The patch of this target that the binder covers is mostly β-strand, with a few loop residues completing it. It mixes greasy side chains with both kinds of charge, so it asks different things of a binder at different points. The target is a DUF6916 domain-containing protein from Azospirillaceae, and the binder is a nanobody, a single antibody domain that reaches its target mainly through three loops, CDR1, CDR2 and CDR3. No laboratory measurements stand behind what follows: the structures and the binding effects are all computational predictions.

Target sequence: MLTYEAAKAVEGSAFTIQAGAGPTLPLTLVEVQLGRCRTPPPGLPQPFSLYLKGTPRVMCPQGTYVLENGTLGRLEVFVVPVGDDPETGEFLYQVIFN

Starting nanobody sequence: QVQLVESGGGLVQAGDSLRVSCAGSGFLADFKSVGWFRQAPGKEREFVASIFTDGITFYADSVRGRFTISRDNAESMMYLQMNSLKPEDTAVYYCAASDASYRGRDDPDSVDYWGQGTQVTVSS

In silico complex, binder last:
């Protein structure tokens, strides 16, 4: 299970995203943010979110993808597009860990 | 001291376009984001659109595809182009400046500075 601390340690680093047999596309982890829950239930980790920017001109629809990072390895996660940069054609994605 | 002044509101017909502007007193580029919220009578102030210093834009689902946010940092101006206006878009539109992260982009409590608002009224 990925922790906030492990994710925060790789903020700024390169990731790739792949849907099934589709192409591998570039991402950068631009922000790791603690969730709004100030006091998680006993025995549960605090929620956090990843924000990843990339995949220029190719929007990855909401769904489950494999992310890869040199430090964290492979992660199978639910990815949601939440913003875009019209000048570069990049998209911003959110991944929530509860 | 930051002052935000909106302009360009008015009365239009459904289907029309309108552009509202926000003038900052010189430091819009100092904030992580600038954007627009709106408030209809009897409703909570709601997020419309924002643009971050890294160029990422966000839109509420209700305006995506119809509204376009842009900024001109050299002139300390921000714009909201509103196309295909509907009566449901009737509200006071507020310029906002914030240092909140992406997570806080749609939270009015995360806004550091508000403008005075400009009324947009869309008749059917």
């Amino acid at each position: 299970m990925l922790t906030y601390e492990a994710a925060k340690a790789v903020e700024g680093s390169a990731f790739t995203i792949q849907a099934g047999a589709g192409p591998t596309l570039p991402l950068t982890l631009v922000e790791v943010q603690l969730g709004r829950c100030r006091t998680p239930p006993p025995g549960l980790p605090q929620p956090f979110s990843l924000y990843l920017k990339g995949t220029p001109r190719v929007m990855c629809p909401q769904g489950t993808y494999v992310l890869e990072n040199g430090t964290l390895g492979r992660l199978e996660v639910f990815v949601v597009p939440v913003g875009d940069d019209p000048e570069t054609g990049e998209f911003l994605y959110q991944v929530i860990f509860n | 001291q930051v002052q935000l002044v909106e302009s360009g509101g008015g009365l239009v017909q459904a289907g029309d376009s309108l552009r509202v502007s926000c003038a900052g007193s010189g430091f819009l580029a100092d904030f992580k984001s600038v954007g627009w919220f709106r408030q209809a009578p009897g409703k909570e102030r709601e997020f419309v659109a924002s643009i971050f210093t890294d160029g990422i834009t966000f839109y509420a689902d209700s305006v995506r595809g119809r509204f376009t946010i842009s900024r001109d940092n050299a002139e300390s101006m921000m714009y909201l182009q509103m196309n295909s206006l509907k009566p449901e878009d009737t509200a006071v539109y507020y310029c906002a400046a914030s240092d909140a992260s992406y997570r806080g982009r749609d939270d009015p409590d995360s806004v550091d500075y508000w403008g005075q608002g400009t009324q947009v009224t869309v008749s059917s």

Residues are numbered sequentially along each chain, not by an antibody scheme. On the target, Val30, Tyr51, Val82 and Leu92 offer greasy or aromatic surface. Glu31, Asp84 and Asp85 are acidic, while Lys53 and Arg36 are basic.

In the starting model, CDR2 and CDR3 of the binder did most of the work. In CDR2, Ile56 and Phe58 nestled against the target around Gly83 and Leu92, Asp54 made a backbone hydrogen bond to Lys53, and Thr57 bonded to Asp84. In CDR3, Tyr102 lay against Val30, Glu31, Tyr51 and Leu92, Ser101 hydrogen-bonded to Glu31 and Gln33, and Arg103 held on near Gln33, Leu34 and Arg36. This design was the first template, and each candidate below changed one or two residues of the template of the moment.

The first candidate carried R103W/D106G, both in CDR3. The pair is predicted to be strongly damaging, and the template stayed as it was. Arg103 had rested on the target's Gln33 and Tyr51, with its side chain hydrogen-bonded to the backbone of Leu34 and its own backbone bonded to Arg36. Asp106 made only slight contact with Arg36. The variant gave no reliable placement for either new residue. Tryptophan cannot replace arginine's charge, and glycine removes an acid close to a basic target residue, so both may have contributed; the pair cannot be separated.

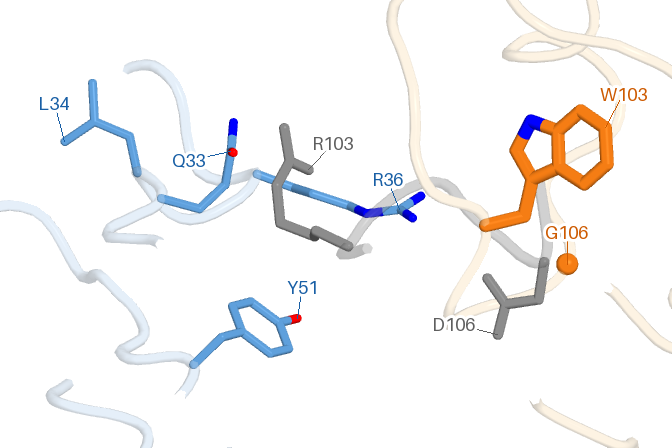
R103W/D106G laid onto the earlier design's pose, with the old side chains in gray, the new ones in orange and the target's Gln33, Leu34, Arg36 and Tyr51 in blue. Each close-up shows one of several predicted models, with close polar atoms joined by dashes; a bond that most other predictions lack is treated as absent in the text.

Next came D54L in CDR2. It is expected to hurt binding badly, so it was not kept. Asp54 had used its backbone to hydrogen-bond to the target's Lys53, and with leucine there the model no longer settled on a dependable arrangement. A likely factor is charge: aspartate is negative and suits a position beside a lysine, whereas leucine is neutral and greasy.

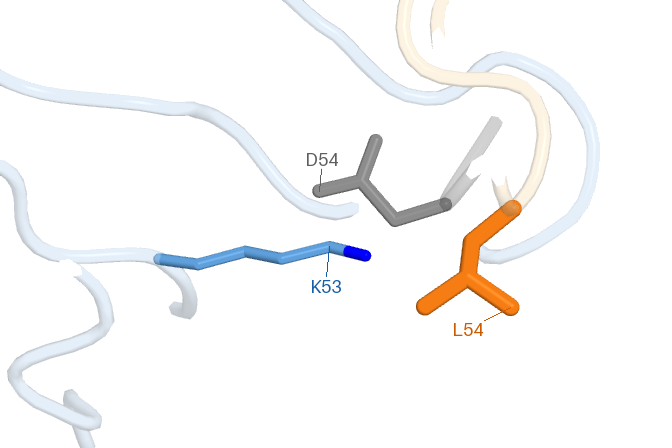
D54L laid onto the earlier design's pose, beside the target's Lys53.

The following candidate put proline in place of a CDR3 tyrosine, Y102P. The modelled interface deteriorated sharply, and the template was unchanged. Tyr102 had covered the target's Val30, Glu31, Tyr51 and Leu92, a largely greasy and aromatic patch. Proline has no aromatic ring and is much smaller, which probably left that patch poorly covered, and the model could not place the variant with confidence.

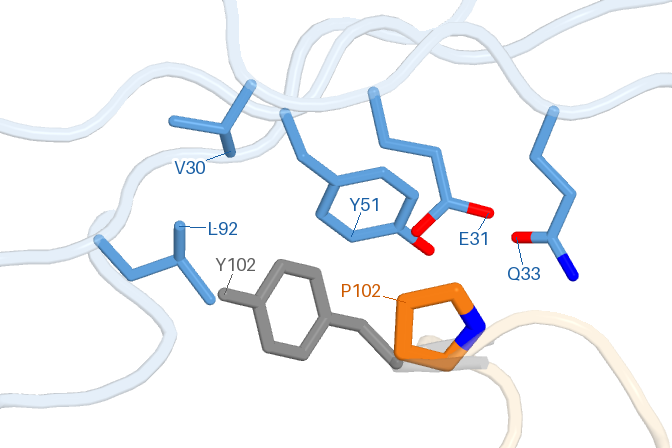
Y102P next to the target's Val30, Glu31, Gln33, Tyr51 and Leu92.

G55N, in CDR2, was tried next. It is predicted to be tolerated, with affinity about level with the template, and it was not carried forward. Gly55 had only grazed the target's Asp84, Asp85 and Pro86. Asparagine picked up a hydrogen bond to the target's Glu87, as its polar side chain might be expected to do. That additional bond brought no predicted gain, and the contacts do not say why.

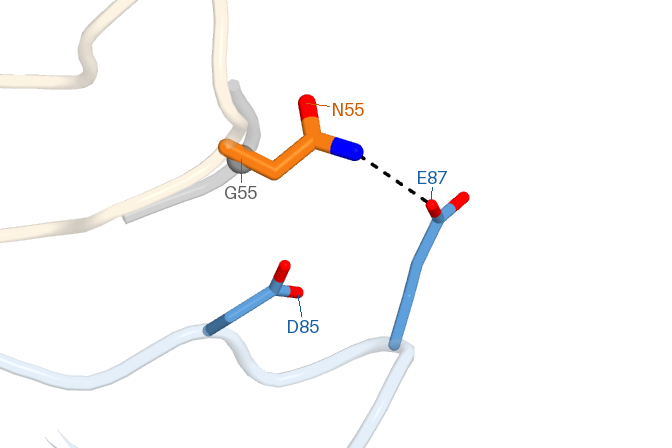
G55N near the target's Asp85 and Glu87.

The same glycine changed again in G55L/T57Y, this time with a second CDR2 residue. Together these changes are computed to be highly unfavorable, and the template held. Thr57 had been tied to the target's Asp84 twice, once backbone to backbone and once from its side chain to the Asp84 backbone. Neither leucine nor tyrosine was placed reliably. Both new side chains are much larger than the ones they replaced, so crowding is a plausible cause, but the pair does not show which change did the harm.

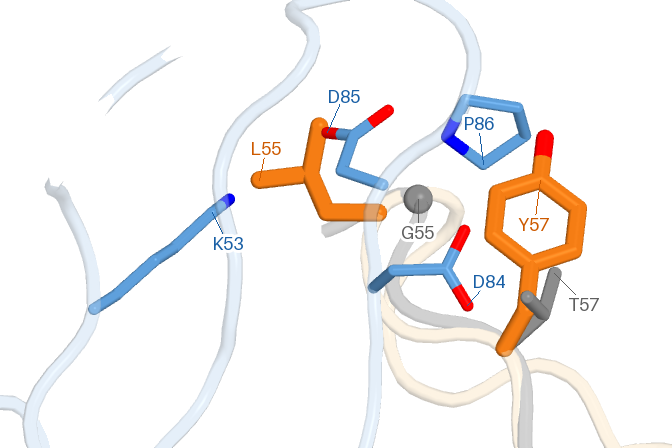
G55L/T57Y laid onto the earlier design's pose, with the target's Lys53, Asp84, Asp85 and Pro86.

D54E kept the negative charge at position 54 and lengthened the side chain. Predicted affinity was lower, plainly so, though the drop was smaller than with leucine. The template therefore kept its aspartate. Its backbone bond to the target's Lys53 could not be confirmed in the variant, whose placement was uncertain. Since the charge was unchanged, the extra length of glutamate is the likeliest culprit.

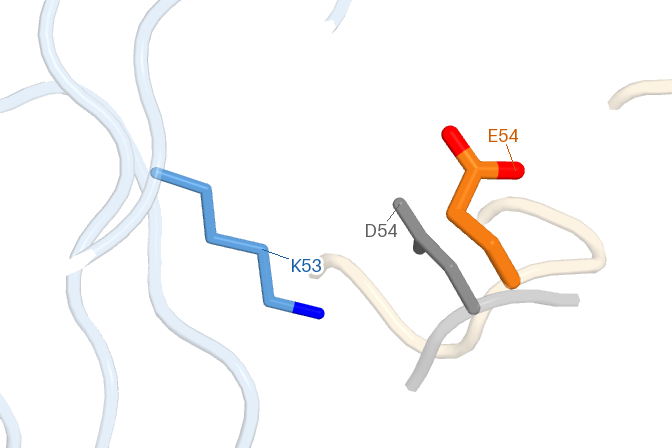
D54E beside the target's Lys53.

Two neighboring CDR3 residues changed in R103Y/G104T. The result is predicted to be severely damaging, and neither change was adopted. Gly104 had no steady contact with the target, whereas Arg103 had its several links to Gln33, Leu34, Arg36 and Tyr51. The new residues had no trustworthy position in the model. Loss of the arginine's long, charged side chain may explain much of this, although the threonine's share is unknown.

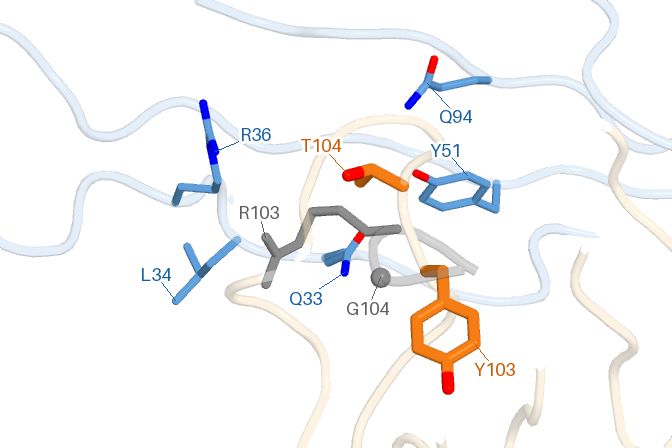
R103Y/G104T near the target's Gln33, Leu34, Arg36, Tyr51 and Gln94.

Y102S returned to the tyrosine that covers Val30, Glu31, Tyr51 and Leu92. This change is expected to hurt a great deal, and the template kept Tyr102. Serine is small and polar, so it could not supply the broad aromatic surface that tyrosine had laid over those target residues. That probably accounts for the loss, and here too the model offered no firm pose.

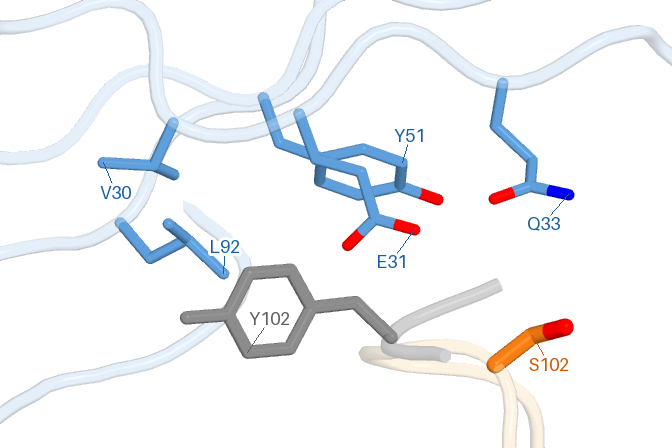
Y102S laid onto the earlier design's pose, with the target's Val30, Glu31, Gln33, Tyr51 and Leu92.

A quieter position came next: T53S, in CDR2, where neither the old nor the new side chain had a steady contact with the target. The change is predicted to be advantageous, and T53S became part of the template. The visible difference lay next door. Asp54 gave up its backbone hydrogen bond to the target's Lys53 and formed a salt bridge with it instead. That pairing of opposite charges may be the source of the gain, though the contacts do not show how serine brought it about.

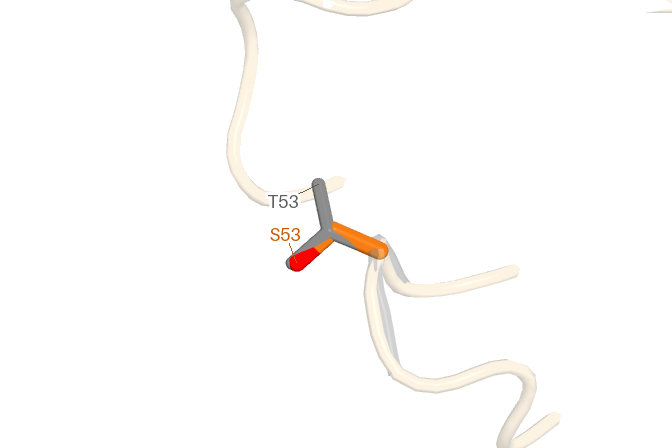
T53S, with no target residue close enough to be drawn.

On the template with Ser53, the next candidate combined G55N/Y102R. The modelled interface fell apart, and neither change was retained. The asparagine had been tolerated alone in the earlier template, which points toward the arginine, though this candidate does not isolate it. Arginine is long and could in principle attract the target's Glu31, but it lacks the aromatic ring that had covered Val30, Tyr51 and Leu92. Neither new residue was placed with any certainty.

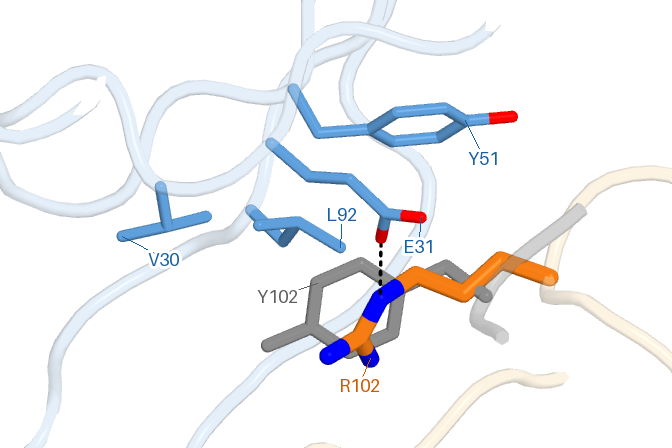
Y102R, from the G55N/Y102R candidate, near the target's Val30, Glu31, Tyr51 and Leu92.

D54E/T57H altered two CDR2 contact residues at once. The pair is computed to be unfavorable, a clear loss but not among the most severe, and the template was left alone. Glu54 made only weak contact with the target's Lys53 and Asp85 where Asp54 had formed a salt bridge. His57 kept the backbone bond to Asp84 and rested against Pro86, but lost the threonine side chain's hydrogen bond. Either loss could matter; glutamate's greater length again seems a poor match for Lys53.

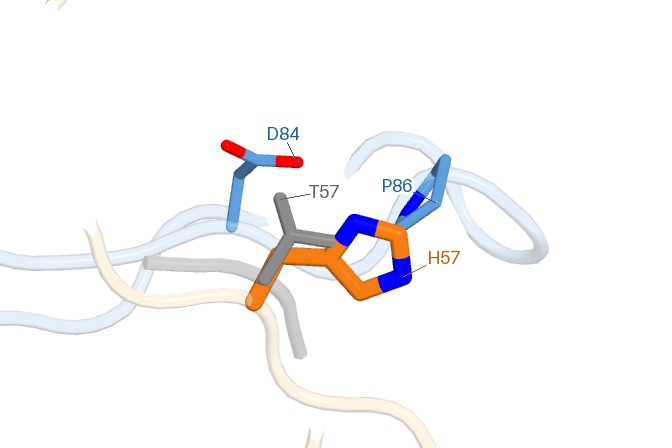
T57H, from the D54E/T57H candidate, near the target's Asp84 and Pro86.

In CDR1, K32R swapped one basic residue for another. Predicted affinity was higher, and Arg32 joined Ser53 in the template. Lys32 had hardly met the target's Glu31, while Arg32 formed a salt bridge with it. Both side chains are positive, so charge alone does not separate them; arginine's larger charged group may simply have been better able to engage the acid.

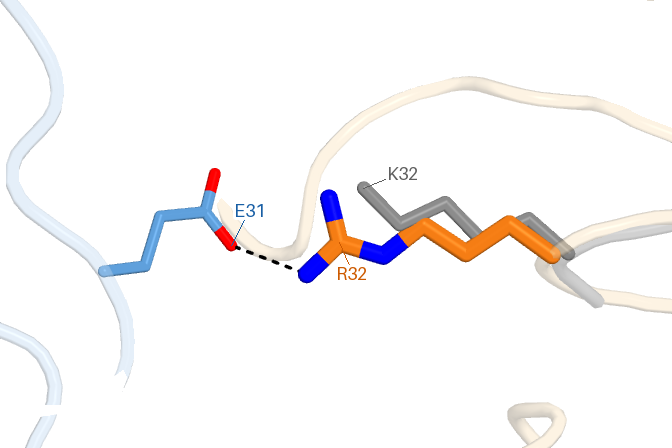
K32R beside the target's Glu31.

The next candidate carried A29S/G104D, one change in CDR1 and one in CDR3. Together they are predicted to be strongly advantageous, and both entered the template alongside T53S and K32R. Residue 29 had no steady target contact before or after. At 104, glycine had only brushed the target's Arg36, and aspartate formed a salt bridge with it. There were costs: Arg103 no longer leaned on Tyr51, and Asp107 lost its own salt bridge to Arg36. The new acid opposite a basic residue is the likeliest reason for the gain, but the serine was never tested apart from it.

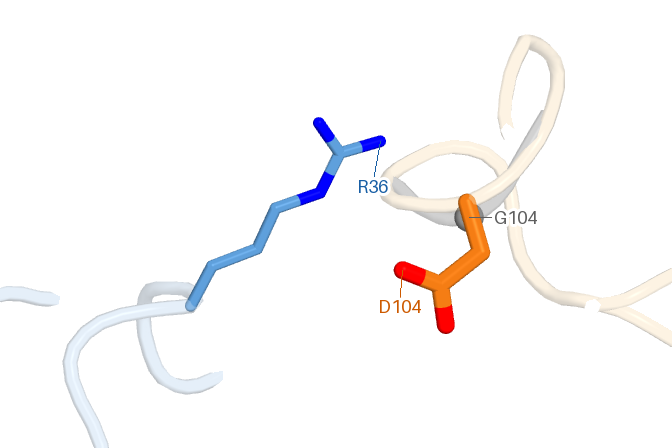
G104D, from the A29S/G104D candidate, facing the target's Arg36.

L28I, also in CDR1, followed. It is predicted to be neutral, and the template kept its leucine. Neither side chain had a steady contact with the target. Leucine and isoleucine are alike in size and greasiness, so little difference would be expected.

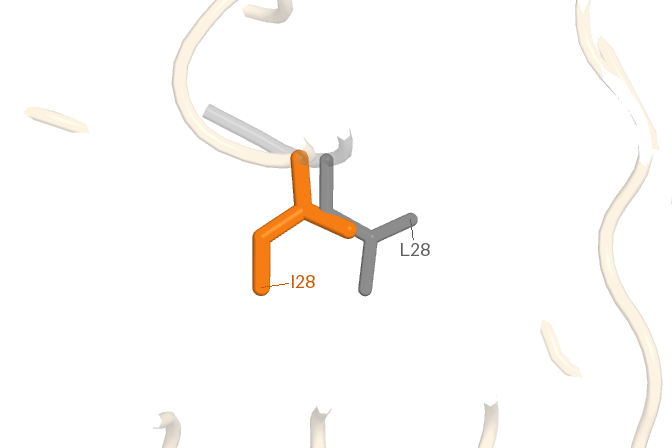
L28I, with no target residue close enough to be drawn.

I56K placed a charged residue in the middle of CDR2's contact surface. It is computed to be extremely unfavorable, and Ile56 stayed. The isoleucine had been tucked against the target's Lys53, Gly83, Asp84, Asp85 and Leu92. Lysine is positive, as is Lys53, and it gives up isoleucine's compact greasy surface. The nearby aspartates evidently did not make up for that in the prediction, which gave no settled pose.

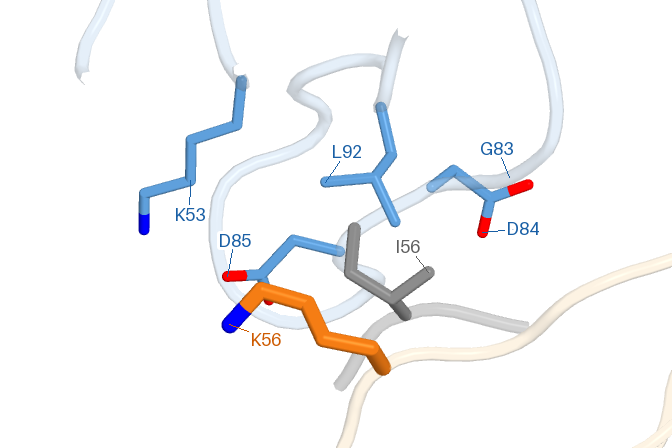
I56K among the target's Lys53, Gly83, Asp84, Asp85 and Leu92.

D99G, in CDR3, removed an acidic side chain. The change is expected to make no real difference, and it was not carried forward. Residue 99 had no steady contact with the target in either form, which fits the flat result.

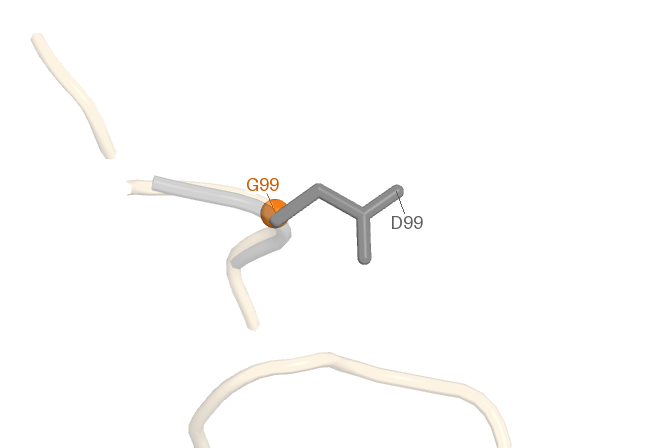
D99G, with no target residue close enough to be drawn.

The best design overall was therefore the template carrying A29S, K32R, T53S and G104D, whose predicted affinity is much higher than that of the starting nanobody.

Final nanobody sequence: QVQLVESGGGLVQAGDSLRVSCAGSGFLSDFRSVGWFRQAPGKEREFVASIFSDGITFYADSVRGRFTISRDNAESMMYLQMNSLKPEDTAVYYCAASDASYRDRDDPDSVDYWGQGTQVTVSS

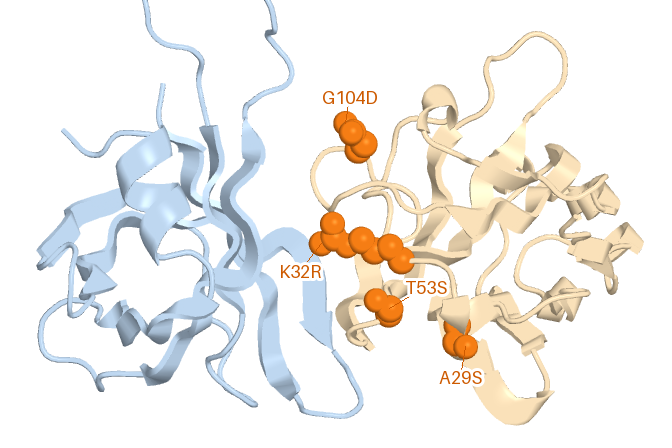
The whole final complex, with the target in pale blue, the binder in pale orange, and the changed side chains at 29, 32, 53 and 104 as orange spheres.

What does this target want from a binder? The predictions favor a greasy and aromatic core with well-matched charges around it. At 102, an aromatic residue looks important: tyrosine covers the target's Glu31, Tyr51 and Leu92 in the final model, and proline, serine and arginine all fared very badly, the arginine alongside another change. At 56, a compact greasy side chain suits the surface around Gly83 and Leu92, and lysine should be avoided. Phe58 sits on the same greasy region, against Val82, Gly83 and Leu92, but it was never varied.

The charged positions reward a match in both sign and size. Aspartate at 54 pairs with the target's Lys53; leucine was far worse, and the longer glutamate was also worse both times it appeared. Arginine at 32 pairs with Glu31 and is predicted to do better than lysine. An acid at 104 appears to suit Arg36, with the caution that it arrived together with A29S. Asp106 also forms a salt bridge with Arg36 in the final model, so removing that acid carries a risk, although glycine there was tested only along with the loss of Arg103.

Arg103 and Thr57 look worth keeping, with some doubt. Every replacement tried at either position lost ground, but always in company with another change. Arg103 also sits close to the like-charged Arg36, so its value seems to rest on its other contacts. At 55, asparagine was tolerated and leucine came only in a damaging pair, so bulk there is best approached warily. Positions 28 and 99, which do not touch the target, accepted the changes tried. Position 53 does not touch it either, yet serine there was predicted to help, a reminder that a residue beside the interface can still influence the contacts its neighbors make.